# Reading a nanobody interface, mutation by mutation

The target is cell division cycle protein 23-like protein: MAHLAHKAVQINKYRPETCCVIGNYYSIRGEHQKAILYFQRALKLNPKYLSAWTLMGHEFMELKNTNAAIQSYRQAVEVNRRDFRAWYGLGQAYEIIKMPFYGLHYYKIATQLRPYDSRMLLLLVKHMRNSIKSLMQ

The starting nanobody, numbered sequentially like the target, is: QVQLVESGGGLVQAGGSLRLSCAASGFTYRFYISYWYRQAPGKEREWVAAIAYSGGTTEYADSVKGRFTISRDNAKNTVYLQMNSLKPEDTAVYYCYVFTFRDYWGQGTQVTVSA

The two are predicted to dock like this:
């Protein structure tokens, strides 16, 4: 197992970008707890490394730890308020914990920030509006 | 590992019906939107229908509205596309798609509608 061992040694010496590459490797393999470990290392090296906050939020969602995912996504948007994937993540997380007004709010922000065809995201907004309508009836 | 597997495609005469299925596995989220897309030879992939997790919100492309019905069975983690009154113009590879944090596509199922 020299390949991973050599990468582990390189991580201890090097940049947050390298930690995120390794984190993504574990994410693709479905090893979400390991992915989070390396995204956390990236953030220790640079707390404003935006992609690491968003990526970590996604991994927490895969582990069904919605509360930790929300915290990660909130940090992501504090670093970069134009990160539409972090806003989408917040929308999804609040939908999961059954707070659809918050979910709708975040989905609207994500849709406004999307630079290409947002038809897929606009269907999310319509979904949330219909869900809210049903609850109010 | 997330997988989307389409089935139910085939050859059918115009005016006939087919029911497509998309079985999903490996998803940890339960609040996602499922979509059907199709791609005819030489054309761009086009959106056909969408359904929210709850099943209460559906949308259709104008070209299929009234003929196609999207539905889901959350116990089986499966989304369906009932295609009625099929036309030769509906001939395409039909793809299941789920949008969450990543784009997940199925491999597609061929639907061929003969005149």
């Amino acid at each position: 197992m020299a390949h991973l061992a050599h990468k582990a040694v390189q991580i201890n010496k090097y940049r947050p970008e390298t930690c995120c590459v390794i984190g993504n490797y574990y994410s693709i393999r479905g090893e979400h707890q390991k992915a989070i470990l390396y995204f956390q290392r990236a953030l220790k090296l640079n707390p404003k490394y935006l992609s690491a906050w968003t990526l970590m939020g996604h991994e927490f969602m895969e582990l069904k730890n919605t509360n930790a995912a929300i915290q990660s996504y909130r940090q992501a948007v504090e670093v970069n308020r134009r990160d539409f994937r972090a806003w989408y993540g917040l929308g999804q997380a609040y939908e999961i914990i059954k707070m659809p007004f918050y979910g709708l709010h975040y989905y609207k922000i994500a849709t406004q920030l999307r630079p290409y065809d947002s038809r897929m995201l606009l269907l999310l907004v319509k979904h949330m509006r219909n869900s809210i309508k049903s609850l109010m009836q | 590992q997330v997988q989307l597997v389409e089935s139910g495609g085939g050859l059918v005469q115009a005016g006939g019906s087919l029911r497509l299925s998309c079985a999903a596995s490996g998803f940890t989220y339960r609040f996602y939107i499922s979509y059907w897309y199709r791609q005819a030879p030489g054309k761009e992939r086009e959106w056909v229908a969408a359904i929210a997790y709850s099943g209460g919100t559906t949308e259709y492309a104008d070209s299929v509205k009234g003929r196609f019905t999207i539905s889901r069975d959350n116990a089986k983690n499966t989304v369906y596309l009932q295609m009625n009154s099929l036309k030769p113009e509906d001939t395409a590879v039909y793809y299941c798609y789920v949008f969450t944090f990543r784009d997940y596509w199925g491999q597609g199922t061929q639907v061929t509608v003969s005149a």

Every structure and binding verdict here comes from computation, not experiment.

## Across the CDR loops

Problem: In the starting nanobody, our first incumbent, I33 packs against target L123 and L124, and A52 against target H127. What does I33->Y/A52->I do?

Solution: It is predicted to be harmless, but the incumbent stays. Y33 gives up target L123 and hydrogen-bonds to H127, which I52 also touches. Gains and losses may cancel.

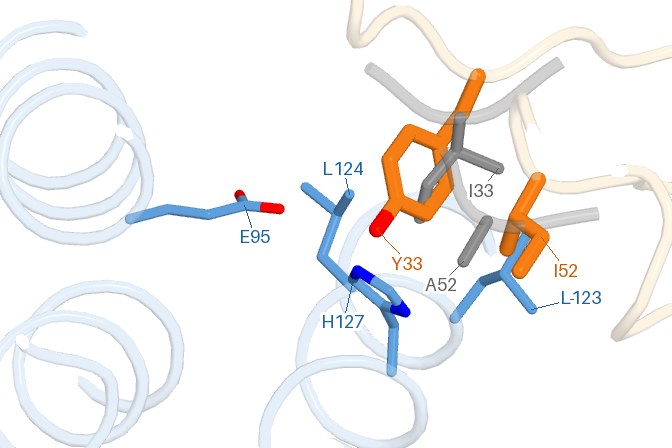
I33->Y/A52->I near target L123, L124 and H127, with old side chains gray, new ones orange and target residues blue. The close-ups each come from a single predicted structure, whose polar contacts are dashed; the text counts only contacts that most of the models share.

Problem: Binder Y29 rests on target M61 and E62, while F31 touches target E95 and I96 and forms a backbone hydrogen bond to Q92. How does Y29->R/F31->I fare?

Solution: The candidate ranks worse and has no reliable pose. Losing aromatic surface may hurt, but neither mutation can be singled out.

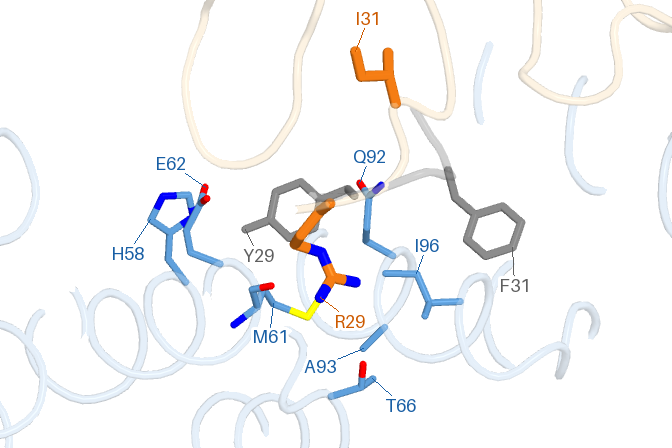
Y29->R/F31->I overlaid on the earlier pose, near target M61, E62, Q92 and I96.

Problem: Binder Y104 has no stable contact with the target. Does Y104->N matter?

Solution: It is predicted to be harmful, leaving the binding mode uncertain. Contacts do not explain this; perhaps the ring supports CDR3's shape.

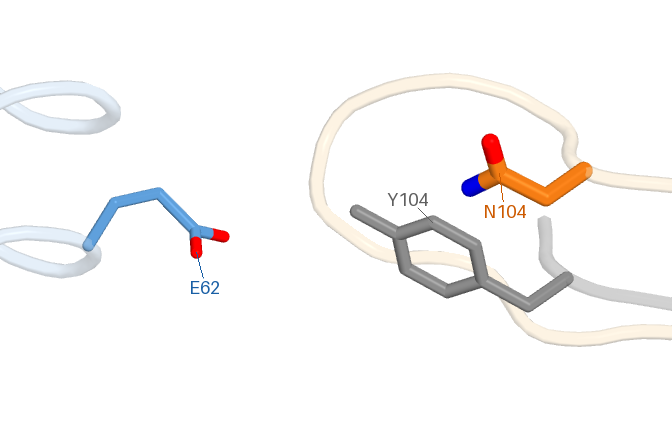
Y104->N beside target E62.

Problem: Binder T100 hydrogen-bonds through its backbone to target Y88, and R102 has no steady partner. What about T100->L/R102->G?

Solution: This is a poorer predicted binder, with no trustworthy placement. Glycine might loosen the loop, or leucine might crowd it.

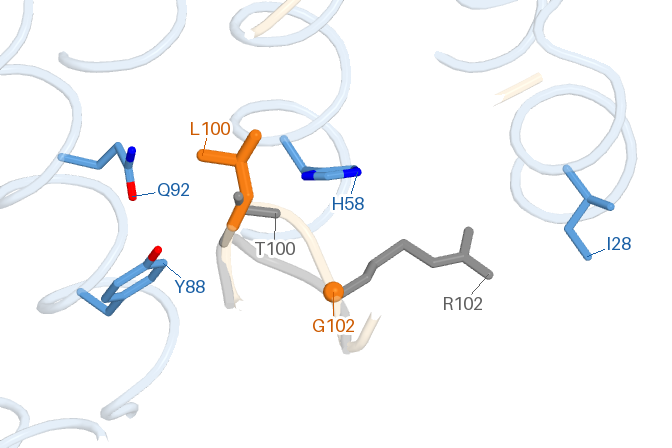
T100->L/R102->G overlaid on the earlier pose, near target H58 and Y88.

Problem: Binder Y29 lies against target M61 and E62, and Y32 grazes target Q92. What follows from Y29->F/Y32->L?

Solution: The candidate is predicted to bind more weakly, and its pose is uncertain. Both positions lose a hydroxyl and 32 also loses its ring, so the cause is unresolved.

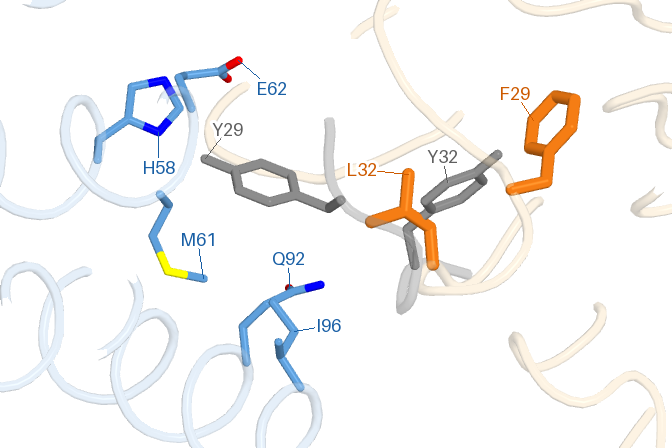
Y29->F/Y32->L overlaid on the earlier pose, near target M61, E62 and Q92.

Problem: Binder T28 hydrogen-bonds to target E62, which Y29 also touches. How does T28->H/Y29->N compare?

Solution: It ranks about level, so the incumbent remains. H28 packs on target K64, while N29 hydrogen-bonds to target Q92 and touches I96. This stretch of CDR1 seems able to exchange partners.

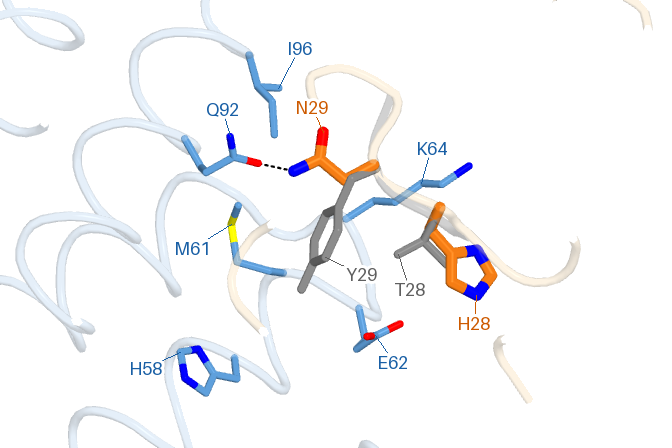
T28->H/Y29->N near target E62, K64, Q92 and I96.

## CDR3 and the surrounding face

Problem: Binder F101 sits among target H58, M61, Y88 and Q92, its backbone hydrogen-bonded to R85. R102 has no regular contact. What does F101->Y/R102->S do?

Solution: It ranks worse, without a dependable pose. The added hydroxyl may not fit this enclosed site, though losing arginine could also matter.

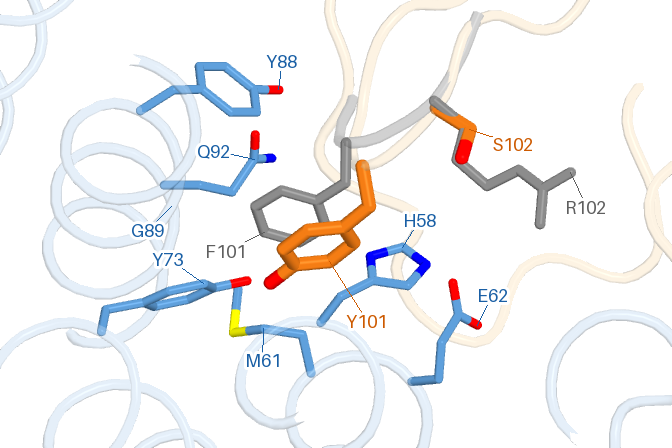
F101->Y/R102->S overlaid on the earlier pose, near target H58, M61, Y88 and Q92.

Problem: With binder F101 in that site and Y104 lacking a steady partner, how does F101->L/Y104->S fare?

Solution: The pair is predicted to be harmful and cannot be placed reliably. Replacing Y104 alone already hurt, so leucine need not be responsible.

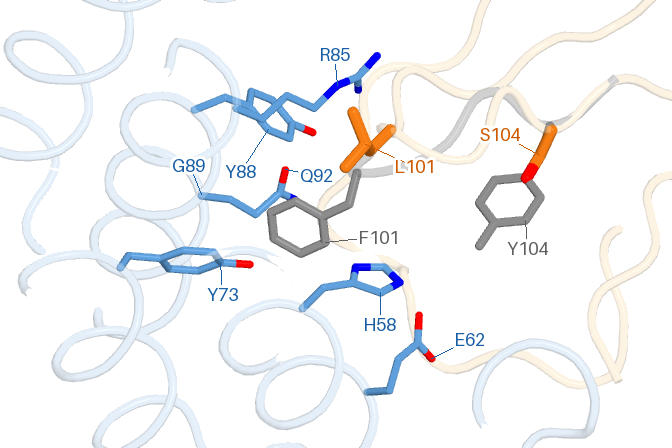
F101->L/Y104->S overlaid on the earlier pose, near target H58, R85 and Y88.

Problem: Binder T57 touches target K126 and H127 and hydrogen-bonds to N130; F99 packs against target Y88 and L121. What about T57->Y/F99->Y?

Solution: The candidate is a poorer predicted binder, its pose unresolved. Bulk at 57 or a hydroxyl beside the target's leucine could be unwelcome.

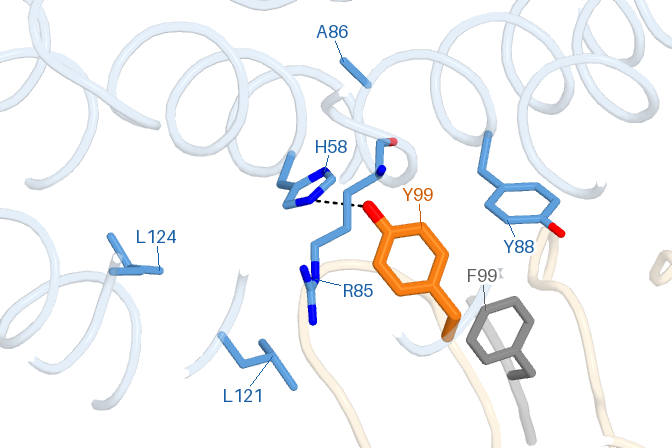
F99->Y near target Y88 and L121.

Problem: Binder A50 only brushes target L123. What happens with A50->N?

Solution: It ranks worse, and no convincing pose emerges. A larger, polar side chain probably fits badly beside this hydrophobic residue.

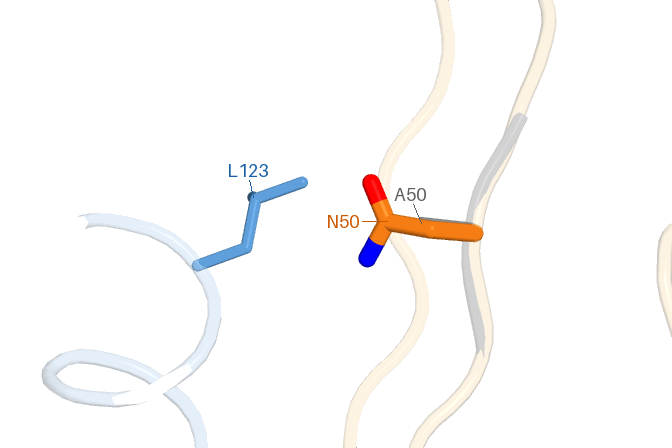
A50->N overlaid on the earlier pose, beside target L123.

Problem: Binder T28 hydrogen-bonds to target E62, and F101 packs between target H58 and Y88. What does T28->S/F101->S bring?

Solution: The candidate is predicted to bind more weakly, with an uncertain pose. Serine keeps a hydroxyl at 28 but offers little hydrophobic surface at 101, the likelier cost.

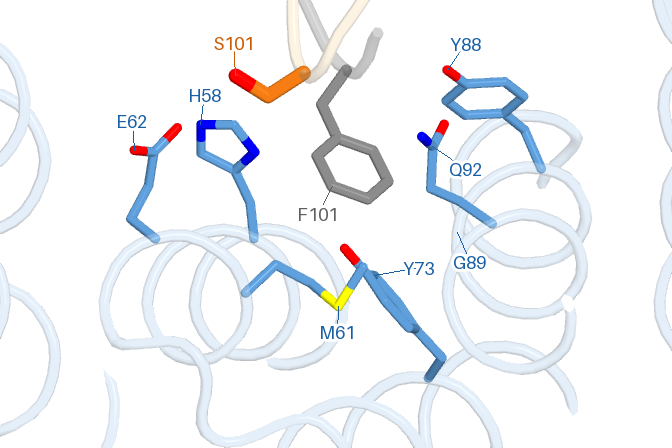
F101->S overlaid on the earlier pose, near target H58, M61 and Y88.

Problem: Binder Y32 skims target Q92, and T57 hydrogen-bonds to target N130. How does Y32->S/T57->V compare?

Solution: It is predicted to be harmless, and the incumbent is kept. S32 has no steady contact, and V57 packs on target L123 and H127. Binder Y53 gains a hydrogen bond to target E95, while Y29 leaves target M61 and E62. The bond to N130 appears replaceable.

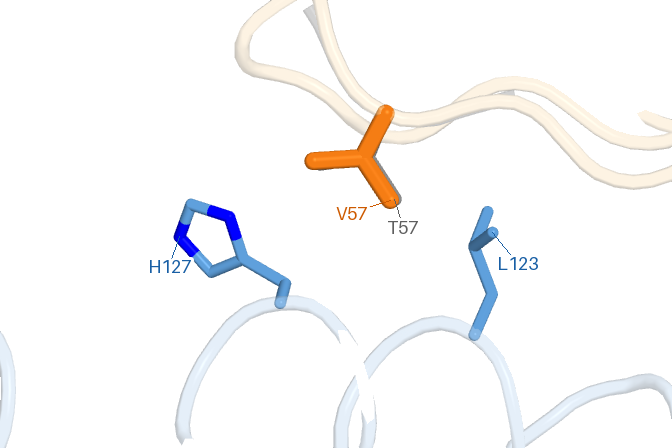
T57->V near target L123 and H127, with the old binder overlaid on the new pose.

Problem: Binder F101 contacts target H58, M61, Y88 and Q92. What does F101->V do by itself?

Solution: It ranks better and becomes the incumbent. The pose shifts: V101 packs on target T54, H58 and Y73, keeping its backbone bond to R85. Binder F99 trades target L121 for M120, and Y35 loses its bond to the M120 backbone. A compact hydrophobic side chain plausibly lets the loop seat more comfortably.

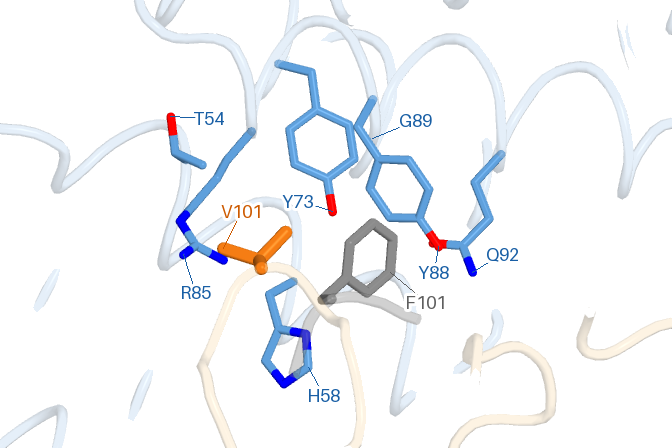
F101->V near target T54, H58, Y73 and R85.

Problem: Binder Y35 now packs on target R119 and hydrogen-bonds to its backbone, while F99 touches target Y88, R119 and M120. What about Y35->T/F99->M?

Solution: The pair is predicted to be helpful and is carried forward. T35 touches target M120. M99 packs on target Y88, M120 and L121, with a backbone hydrogen bond to Y88. Binder T57 gains contact with target H127, and T58 a backbone bond to target K126. Flexible methionine beside a smaller neighbour may follow this hydrophobic surface better than the rings did.

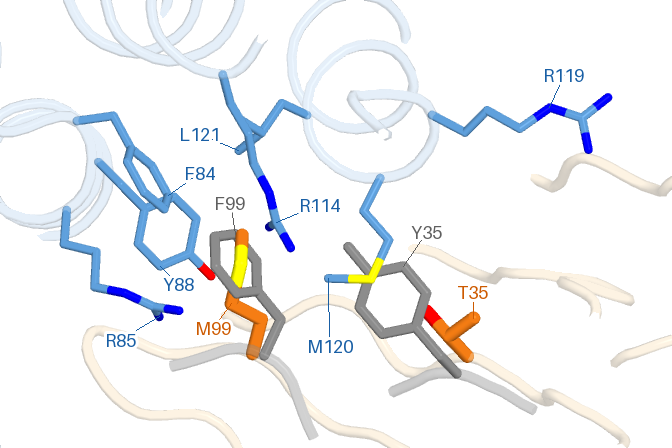
Y35->T/F99->M near target Y88, R119, M120 and L121.

## CDR1, CDR2 and the flanking contacts

Problem: Binder Y29 packs on target M61 and E62, and A50 just reaches target L123. How does Y29->Q/A50->N fare?

Solution: It ranks far worse, with no reliable pose. A50->N was unfavorable alone and is the natural suspect, although glutamine may contribute.

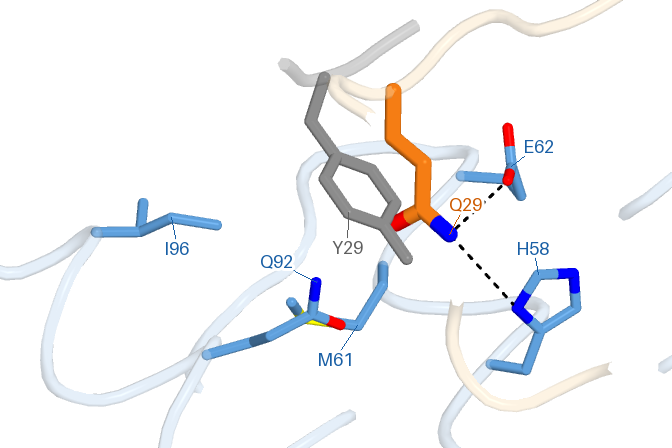
Y29->Q near target M61 and E62.

Problem: Binder Y29 still meets target M61 and E62, while Y53 packs against and hydrogen-bonds to target E95 and H127. What does Y29->F/Y53->I do?

Solution: This better predicted binder takes over as incumbent. F29 has no steady contact, and I53 retains only packing on target E95. Binder T28 swaps a hydrogen bond to target E62's backbone for one to K64, which F31 now touches. Binder V2 forms a backbone bond with target I28, and V101 leaves target Y73. The benefit may come from this rearrangement, since the mutated residues themselves lose contacts.

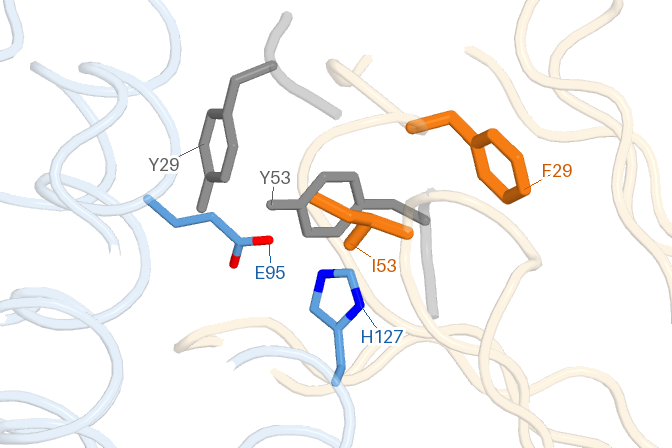
Y29->F/Y53->I near target E95 and H127, with the old binder overlaid on the new pose.

Problem: Binder T57 touches target L123, K126 and H127 and hydrogen-bonds to N130; Y104 now hydrogen-bonds to target H58. What follows from T57->M/Y104->F?

Solution: The candidate is predicted to bind much more weakly. M57 keeps only target K126 and H127, and F104 has no stable contact. Binder T28 loses target K64, and R102 its packing on target N24 and H58. Since valine was tolerated at 57, methionine's length or the missing hydroxyl at 104 seems the likelier cause.

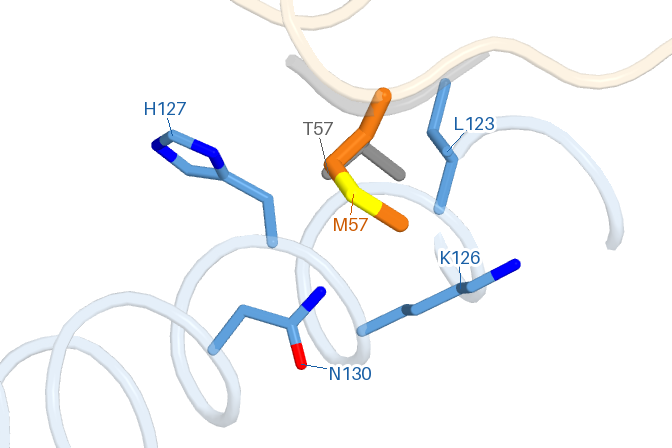
T57->M near target L123, K126, H127 and N130.

Problem: Binder I33 packs on target M120, L123 and L124, and S54 grazes target H127. How does I33->V/S54->N compare?

Solution: It ranks better and becomes the incumbent. V33 keeps the same partners, and N54 still only grazes target H127. Binder E59 gains packing on target K126, while R102 stops packing on target N24 and H58. These contacts do not clearly explain the gain.

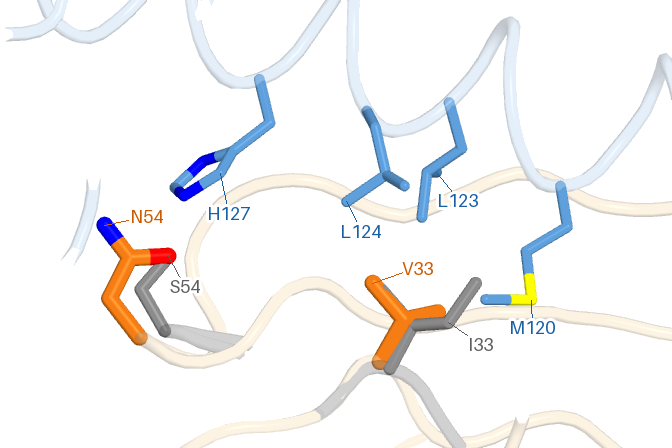
I33->V/S54->N near target M120, L123, L124 and H127.

## The whole interface

The best design carries Y29->F/I33->V/Y35->T/Y53->I/S54->N/F99->M/F101->V and ranks far better than the start, with a confidently predicted interface.

Its sequence is: QVQLVESGGGLVQAGGSLRLSCAASGFTFRFYVSTWYRQAPGKEREWVAAIAINGGTTEYADSVKGRFTISRDNAKNTVYLQMNSLKPEDTAVYYCYVMTVRDYWGQGTQVTVSA

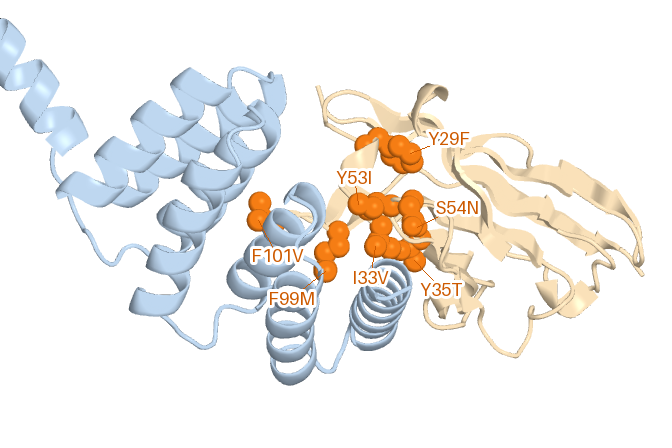
The final complex, target pale blue and binder pale orange, with side chains that differ from the start as orange spheres.

The predictions favor modestly sized hydrophobic side chains at the centre: binder V101 against target T54 and H58, M99 against target Y88, M120 and L121, and V33 against target M120, L123 and L124. Of the retained mutations, only F101->V was tested alone. Binder F31 adds aromatic packing on target K64 and I96, as framework W47 does on target R119.

Polar contacts surround this core in the model. Binder E59 pairs with target K126, binder R102 with target E59, and binder D103 with target R85. Binder T28 and Y32 hydrogen-bond to target E62, binder Y37 to target D117, and binder T57 to target N130.

The predictions disfavor asparagine at binder positions 50 and 104, making alanine and tyrosine the safer choices there. On weaker evidence from paired mutations, they also discourage long or bulky side chains at 57 and hydroxyl-bearing ones at 99 and 101.